Engineer: The target is a PqqD family protein from Actinomycetes: MTMPYKLGQQFKFTQTEGGGVLLDLTKGEYWQLNELGALLVDRLSGGGLPRDVVEELAAAYPDSADRVDGDVRRLLDQLMGIGAIDHE

The starting nanobody, numbered sequentially along its chain, is: QVQLVESGGGLVQAGGSLRLSCAASGRTSSIDAIGWFRQAPGKEREFVAAIIWSVDLTYYADSVKGRFTISRDNAKNTVYLQMNSLKPEDTAVYYCAAAGKGDSGYISKFSFDYWGQGTQVTVSS

The predicted pose of the binder on its target:
């Protein structure tokens, strides 16, 4: 059974018109996300799986469909590396 | 390089108001955000509020929401923190800090790398 992802306790995520912002409340750092990054954070923090996000993105952005899996994997690694997204 | 100077601190009774200013000079065209942080004696520095103008957002720590307002003078390199309904717990040295522009891509990191010297705010009961 795959464990859900969740937003790290010290982070606050805000969606914007062009993407999103993650604010690290303890370190005073912030991160700007493009539309794809913001979608990933929203879906994973709501209990979605990376595979489902890949399928959604491939359907929404057909021009990029052949790169979606790799881009999602890379972005997930970056988010986990900074502690913004964790596995339970 | 960027230089930041805070002003507007002082002594005020609980329930009162103060307005802090953060004036930026130097290479200010590279700044994307100004944040306010505070540190009380014997405590770790904590986030208070930030304004990020590339995405037109403001953020507040939960302890100050509804009482503090961060704003930017659109004609100047100055950011303000309006502090209303002040409590003794708000007593601290207040620092402004600036974050520069980050990388492009799916996710870009911005760090508050430039800091002012701080201004003391003391709220008496």
């Amino acid at each position: 059974m795959t464990m859900p992802y969740k937003l790290g306790q010290q982070f606050k995520f805000t969606q914007t018109e062009g993407g999103g912002v993650l604010l690290d409340l303890t370190k005073g750092e912030y991160w700007q996300l493009n539309e794809l990054g913001a979608l990933l954070v929203d879906r994973l923090s709501g209990g979605g799986l990376p595979r489902d996000v890949v399928e959604e993105l491939a359907a929404a952005y057909p021009d990029s469909a052949d790169r979606v899996d790799g881009d999602v994997r890379r972005l997930l690694d970056q988010l986990m590396g900074i502690g913004a997204i964790d596995h339970e | 390089q960027v230089q930041l100077v805070e002003s507007g601190g002082g002594l005020v009774q609980a329930g009162g108001s103060l307005r802090l200013s953060c004036a930026a000079s130097g290479r200010t065209s590279s700044i994307d955000a100004i944040g306010w942080f505070r540190q009380a004696p014997g405590k770790e520095r904590e986030f208070v509020a930030a304004i990020i103008w590339s995405v037109d957002l403001t953020y507040y720590a939960d302890s100050v929401k509804g009482r503090f307002t961060i704003s930017r003078d659109n004609a100047k390199n100055t950011v303000y923190l309006q502090m209303n309904s002040l409590k003794p717990e708000d007593t601290a040295v207040y620092y402004c800090a600036a974050a520069g522009k980050g990388d492009s891509g799916y996710i870009s990191k911005f760090s508050f790398d430039y800091w002012g010297q701080g201004t003391q705010v003391t709220v008496s009961s």

Analyst: All structures and binding effects here are computed, and none is measured.

Engineer: The binder's Ser108, in CDR3, makes a backbone-to-backbone hydrogen bond with the target's Gln32. Would S108L tighten or loosen the grip on the target?

Analyst: Neither, by prediction, so the starting design remains the reference. Leucine keeps that bond, which needs no side chain, and adds no contact. Nearby, the binder's Tyr106 stops packing against the target's Asn34.

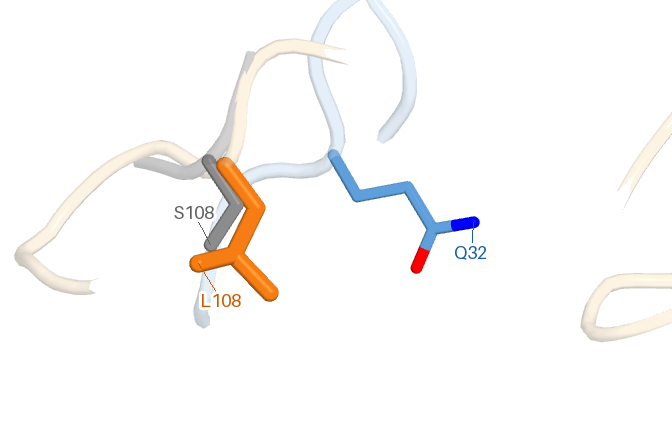
S108L beside the target's Gln32, with the old side chain gray, the new one orange and target residues blue. Throughout, dashed lines are the polar contacts of just the one model drawn; the description keeps to bonds found in a majority of the models.

Engineer: Phe110 in CDR3 lies against the target's Tyr30 and Gln32, bonding backbone to backbone with Tyr30. Tell me what F110Y does to affinity.

Analyst: Raises it in the model, and this becomes the reference. Tyrosine makes the same contacts, so they don't explain the gain. Its hydroxyl may simply suit these partly polar surroundings.

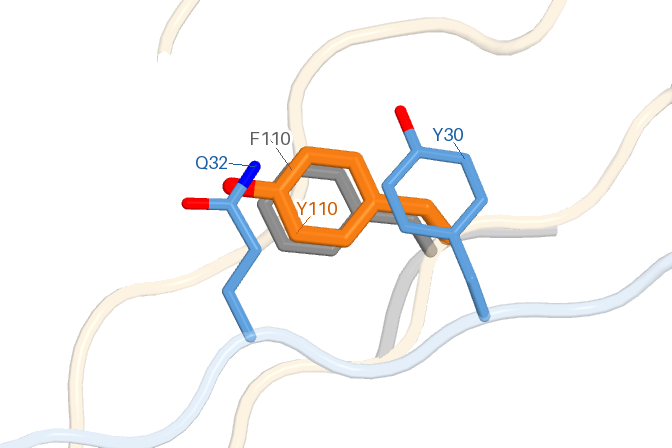
F110Y with the target's Tyr30 and Gln32.

Engineer: Gly105 in CDR3 only grazes the target's Asn34. Might the G105H variant be expected to bind more poorly?

Analyst: Yes, poorer binding is expected, and glycine stays. The complex cannot be modelled with confidence, so any reason is tentative. The loop may need a backbone shape that comes easily only to glycine.

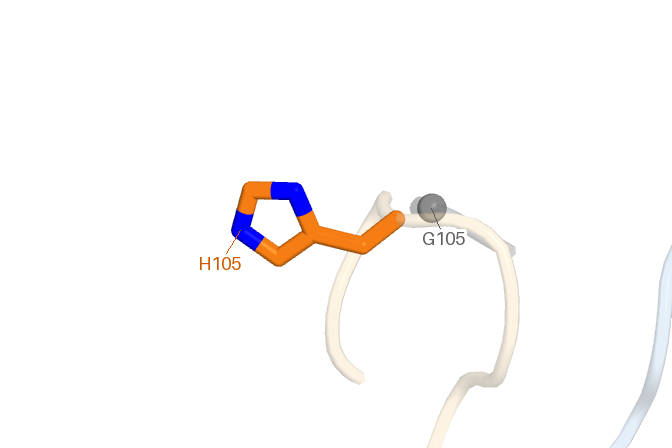
G105H, with no target residue near enough to draw.

Engineer: Tyr59 in CDR2 rests on the target's Lys12, Val21 and Leu23 and hydrogen-bonds to Thr14. Would Y59D strengthen or weaken the hold?

Analyst: Weaken it, the prediction says, so this mutation is dropped. No dependable structure emerges. A negative charge near Lys12 sounds attractive, but short, charged aspartate probably cannot replace a ring covering Val21 and Leu23.

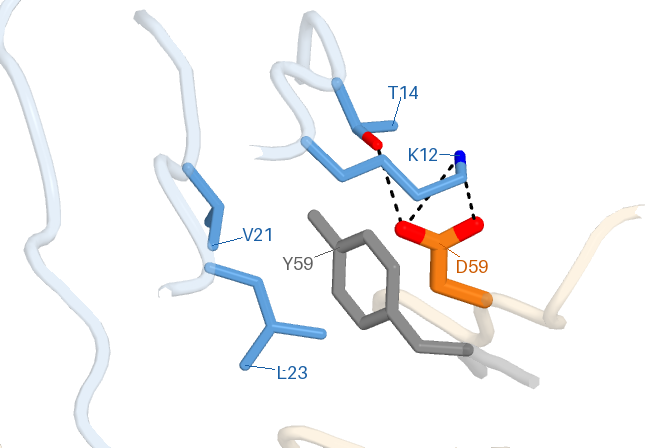
Y59D with the target's Lys12, Thr14, Val21 and Leu23.

Engineer: Back at the binder's Gly105, with its faint touch on the target's Asn34, what does G105N do to affinity?

Analyst: Lowers it, as computed, and the reference stands. Again the binding arrangement is uncertain. Asparagine is smaller than histidine and often substitutes for glycine in turns, so even a modest side chain may be unwelcome here.

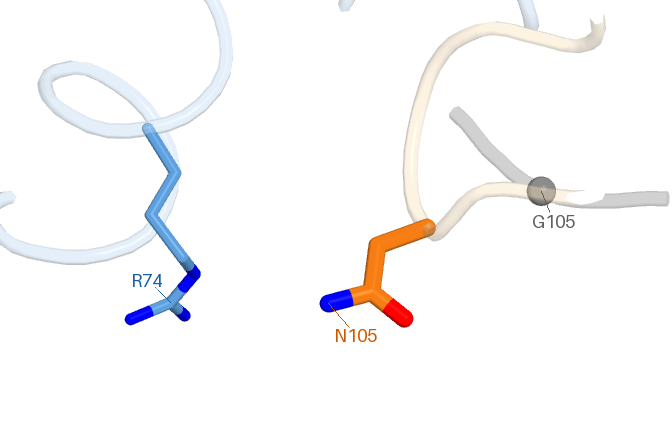
G105N with the target's Arg74.

Engineer: Asp32 in CDR1 hydrogen-bonds to the target's Tyr30 and Gln32. Might D32L be expected to bind less well?

Analyst: Yes, weaker binding is predicted, so aspartate is kept. There is no reliable model of the new contacts, but leucine's side chain cannot form hydrogen bonds and would likely leave those polar partners unsatisfied.

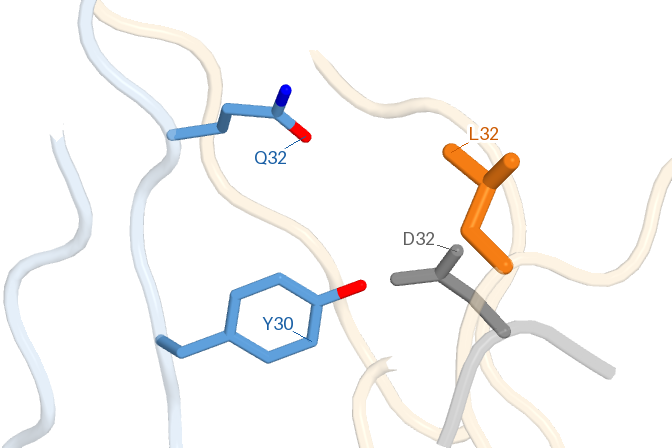
D32L with the target's Tyr30 and Gln32.

Engineer: Would G105P, at the same glycine that skims the target's Asn34, tighten or loosen the grip?

Analyst: Loosen it, according to the model, which again cannot place the binder confidently. Glycine is retained. Three quite different replacements all do worse, suggesting the loop needs its flexibility or small size.

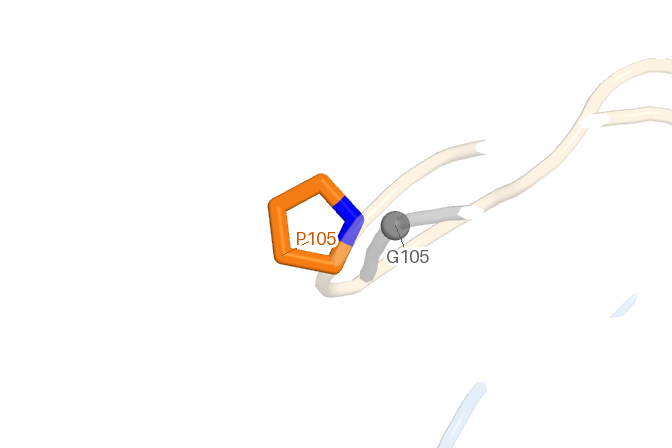
G105P, with no target residue within drawing range.

Engineer: Return to the binder's Ser108 and its backbone bond with the target's Gln32. Tell me what S108P does to affinity.

Analyst: Raises predicted affinity, giving a new reference. The backbone bond survives while neighboring residues shift. The binder's Tyr106 gives up the target's Asn34 and Leu36, including a backbone bond to Asn34, and meets Gln78. The binder's Ile107 gains the target's Leu79. Proline may stiffen the loop in a shape that fits this helix, which leucine would not do.

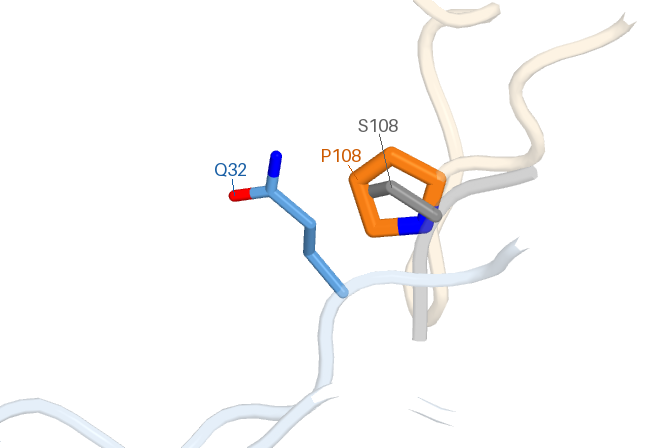
S108P with the target's Gln32.

Engineer: The binder's Tyr110 sits against the target's Tyr30 and Gln32, with a backbone bond to Tyr30. Might Y110N be expected to bind more poorly?

Analyst: Yes, far poorer binding is expected, with no trustworthy structure, so tyrosine stays. Phenylalanine and tyrosine both do much better here, which suggests that the aromatic ring matters and polarity alone is insufficient.

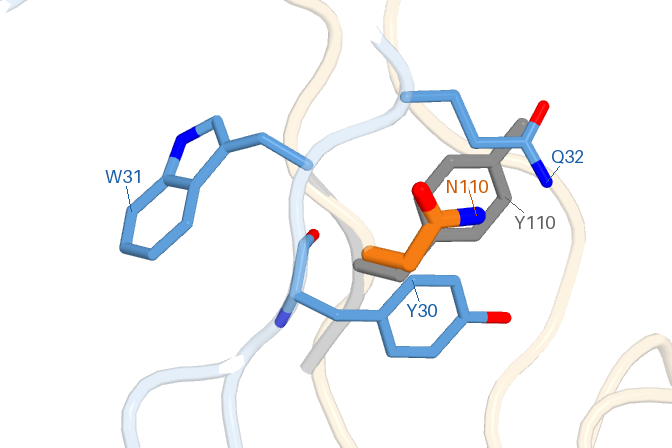
Y110N with the target's Tyr30, Trp31 and Gln32.

Engineer: Tyr106 in CDR3 now leans on the target's helical Leu75 and Gln78. Would Y106K strengthen or weaken the hold?

Analyst: Strengthen it, by prediction, and the mutation joins the reference. Yet lysine loses the ring's packing in this model and lies near the target's Arg74, another positive charge. The contacts don't account for the improvement.

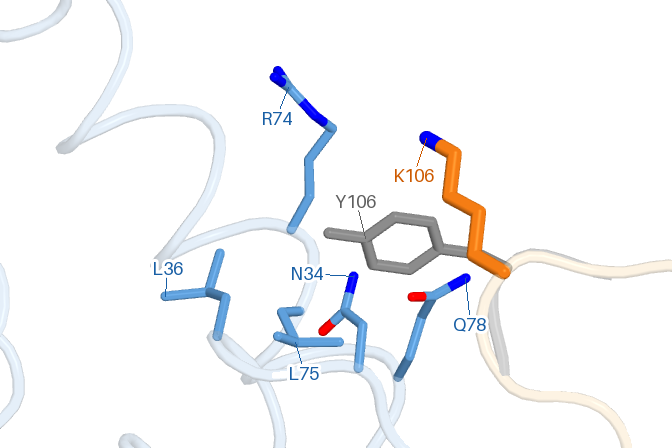
Y106K with the target's Asn34, Leu36, Arg74, Leu75 and Gln78.

Engineer: The binder's Tyr59 covers the target's Lys12, Thr14, Val21 and Leu23, hydrogen-bonding to Thr14 and the Val21 backbone. What does Y59R do to affinity?

Analyst: Lowers it in the calculation, so tyrosine remains. Arginine still touches Lys12 and Leu23, but loses both hydrogen bonds and brings like charge close to Lys12. In CDR3, Lys106 gains the target's Gln78 while Ile107 loses Ile82. With aspartate also worse, this site seems to prefer a neutral ring that can hydrogen-bond.

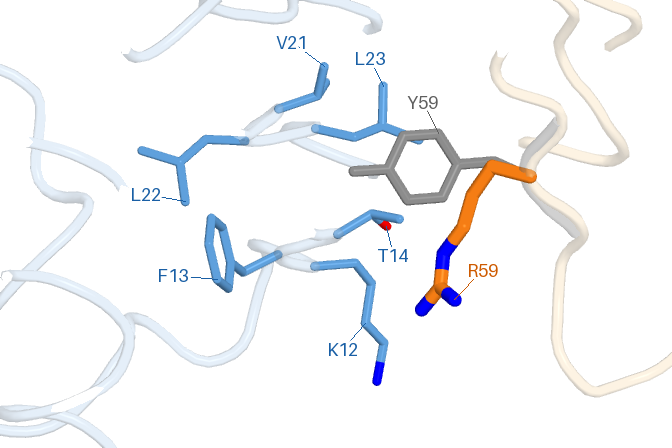
Y59R with the target's Lys12, Thr14, Val21 and Leu23 and their neighbors.

Engineer: Val55 in CDR2 contacts Thr16 in a target loop. Might V55T be expected to bind less well?

Analyst: No; predicted binding is similar, and the reference keeps valine. Threonine leaves Thr16 and just brushes the target's Val21 and Gln32. The two side chains have nearly the same shape, and the lost contact probably contributes little.

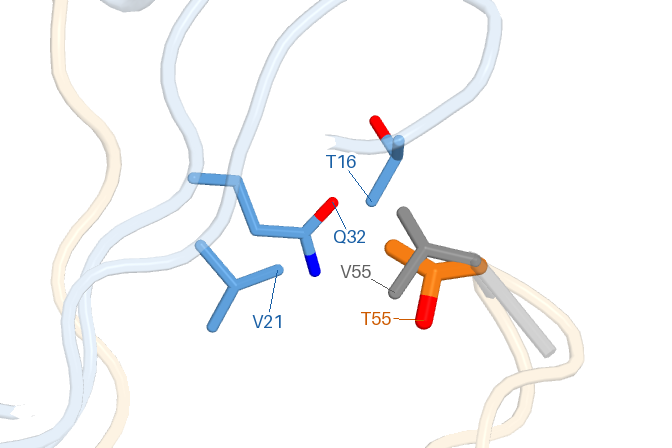
V55T with the target's Thr16, Val21 and Gln32.

Engineer: Ala33 in CDR1 nestles against the target's Tyr30. Would A33W tighten or loosen the grip?

Analyst: Loosen it greatly, the model says, so this step is discarded. No credible arrangement is found. Tyr30 is already surrounded by binder side chains, and tryptophan probably cannot fit where a methyl group does.

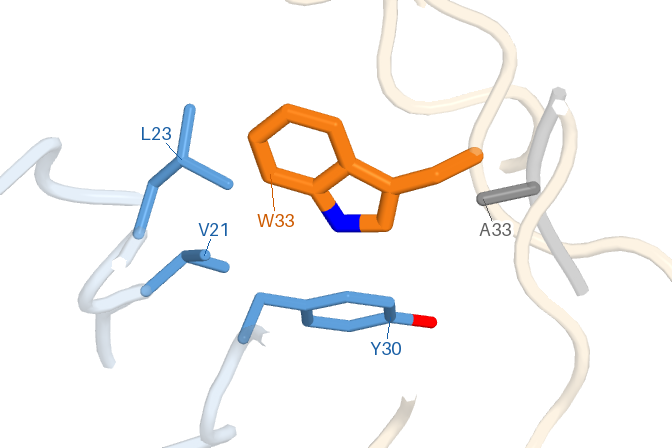
A33W with the target's Val21, Leu23 and Tyr30.

Engineer: Phe112 in CDR3 lies over the target's Gly28 and Tyr30. Tell me what F112Y does to affinity.

Analyst: Raises it by a large predicted margin, making this the reference. The ring stays on Gly28 and gains a hydrogen bond to its backbone. The binder's framework Phe47 also reaches Gly28, and its Ser111 hydrogen-bonds to the target's Glu29, although the binder's Tyr112 and Ala99 no longer touch Tyr30. Glycine leaves its backbone accessible, so the added hydroxyl plausibly anchors the loop there.

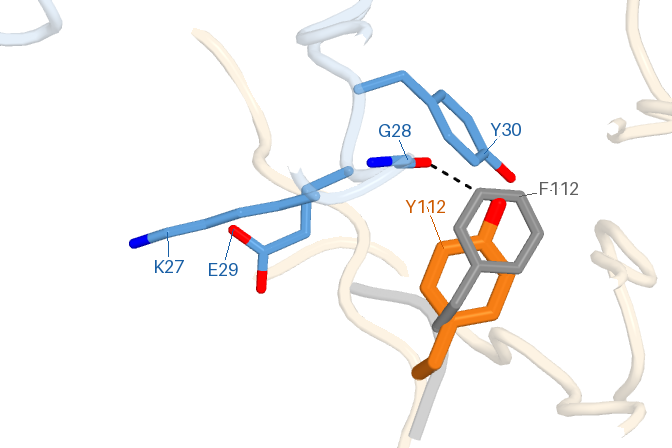
F112Y with the target's Lys27, Gly28, Glu29 and Tyr30.

Engineer: Take that hydrogen bond from the binder's Ser111 to the target's Glu29. Might S111Y be expected to bind more poorly?

Analyst: Yes, poorer binding is expected, and serine stays. Tyrosine presses against Glu29 without the hydrogen bond, while the binder's Ile107 picks up the target's Gln78. The longer side chain likely carries its hydroxyl past the position the carboxylate needs.

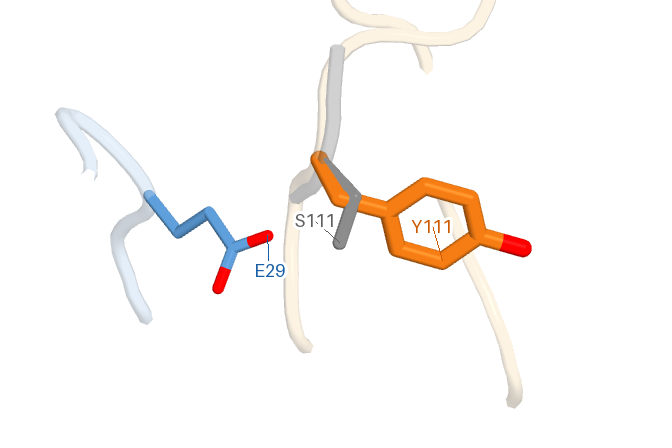
S111Y with the target's Glu29.

Engineer: The binder's Pro108 holds the backbone bond with the target's Gln32. Would P108R strengthen or weaken the hold?

Analyst: Weaken it, as modelled, so proline is kept. Arginine preserves that bond and adds another to Gln32, and the binder's Lys106 gains the target's Leu75 and Asn34, including a backbone bond to Asn34. However, the binder's Ile107 loses the target's Ile82, and its Lys109 stops packing against Glu29. Proline's rigidity may be worth more than the extra bonds, consistent with serine and leucine also trailing it.

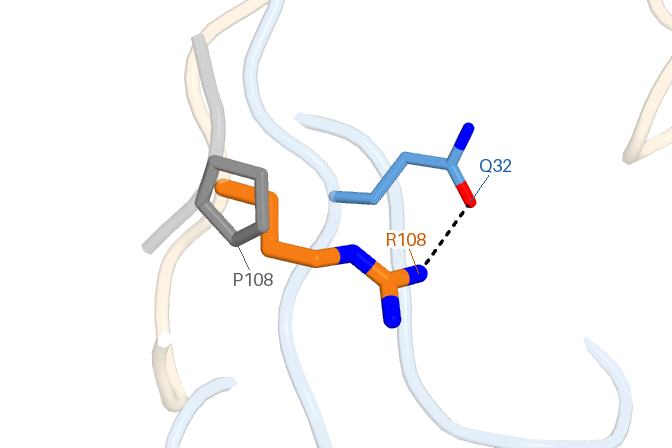
P108R with the target's Gln32.

Engineer: Which design comes out best overall?

Analyst: The one carrying Y106K, S108P, F110Y and F112Y, all in CDR3. It is predicted to bind far better than the start, with a confidently modelled interface: QVQLVESGGGLVQAGGSLRLSCAASGRTSSIDAIGWFRQAPGKEREFVAAIIWSVDLTYYADSVKGRFTISRDNAKNTVYLQMNSLKPEDTAVYYCAAAGKGDSGKIPKYSYDYWGQGTQVTVSS

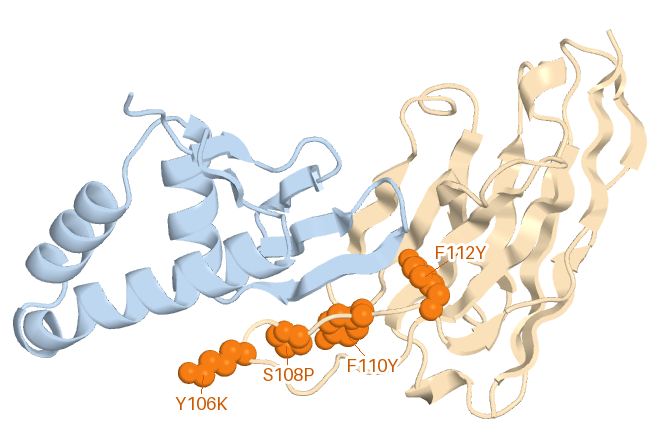
The final complex, with the target pale blue, the binder pale orange and side chains that differ from the start as orange spheres.

Engineer: What does this target want from a binder?

Analyst: The predictions favor a CDR3 that follows the target's Gly28 to Gln32, making backbone bonds from binder positions 108 and 110. They prefer proline at 108, an aromatic ring at 110, ideally tyrosine, and tyrosine at 112 to reach the Gly28 backbone. The target's Glu29 takes a hydrogen bond from the binder's small Ser111 and a salt bridge from Lys109. The binder's Ile107 fills a hydrophobic patch formed by the target's Trp31, Leu33, Leu75, Leu79 and Ile82, though neither Ile107 nor Lys109 is varied here. Lysine is favored over tyrosine at 106, for unclear reasons.

Outside CDR3, the models favor the binder's hydrogen-bonding Asp32 and small Ala33 beside the target's Tyr30, and its Tyr59 across Lys12, Thr14, Val21 and Leu23. Binder position 55 accepts valine or threonine. The predictions argue against replacing Gly105, putting charge at 59, making 32 hydrophobic, adding bulk at 33 or 111, or removing the ring at 110.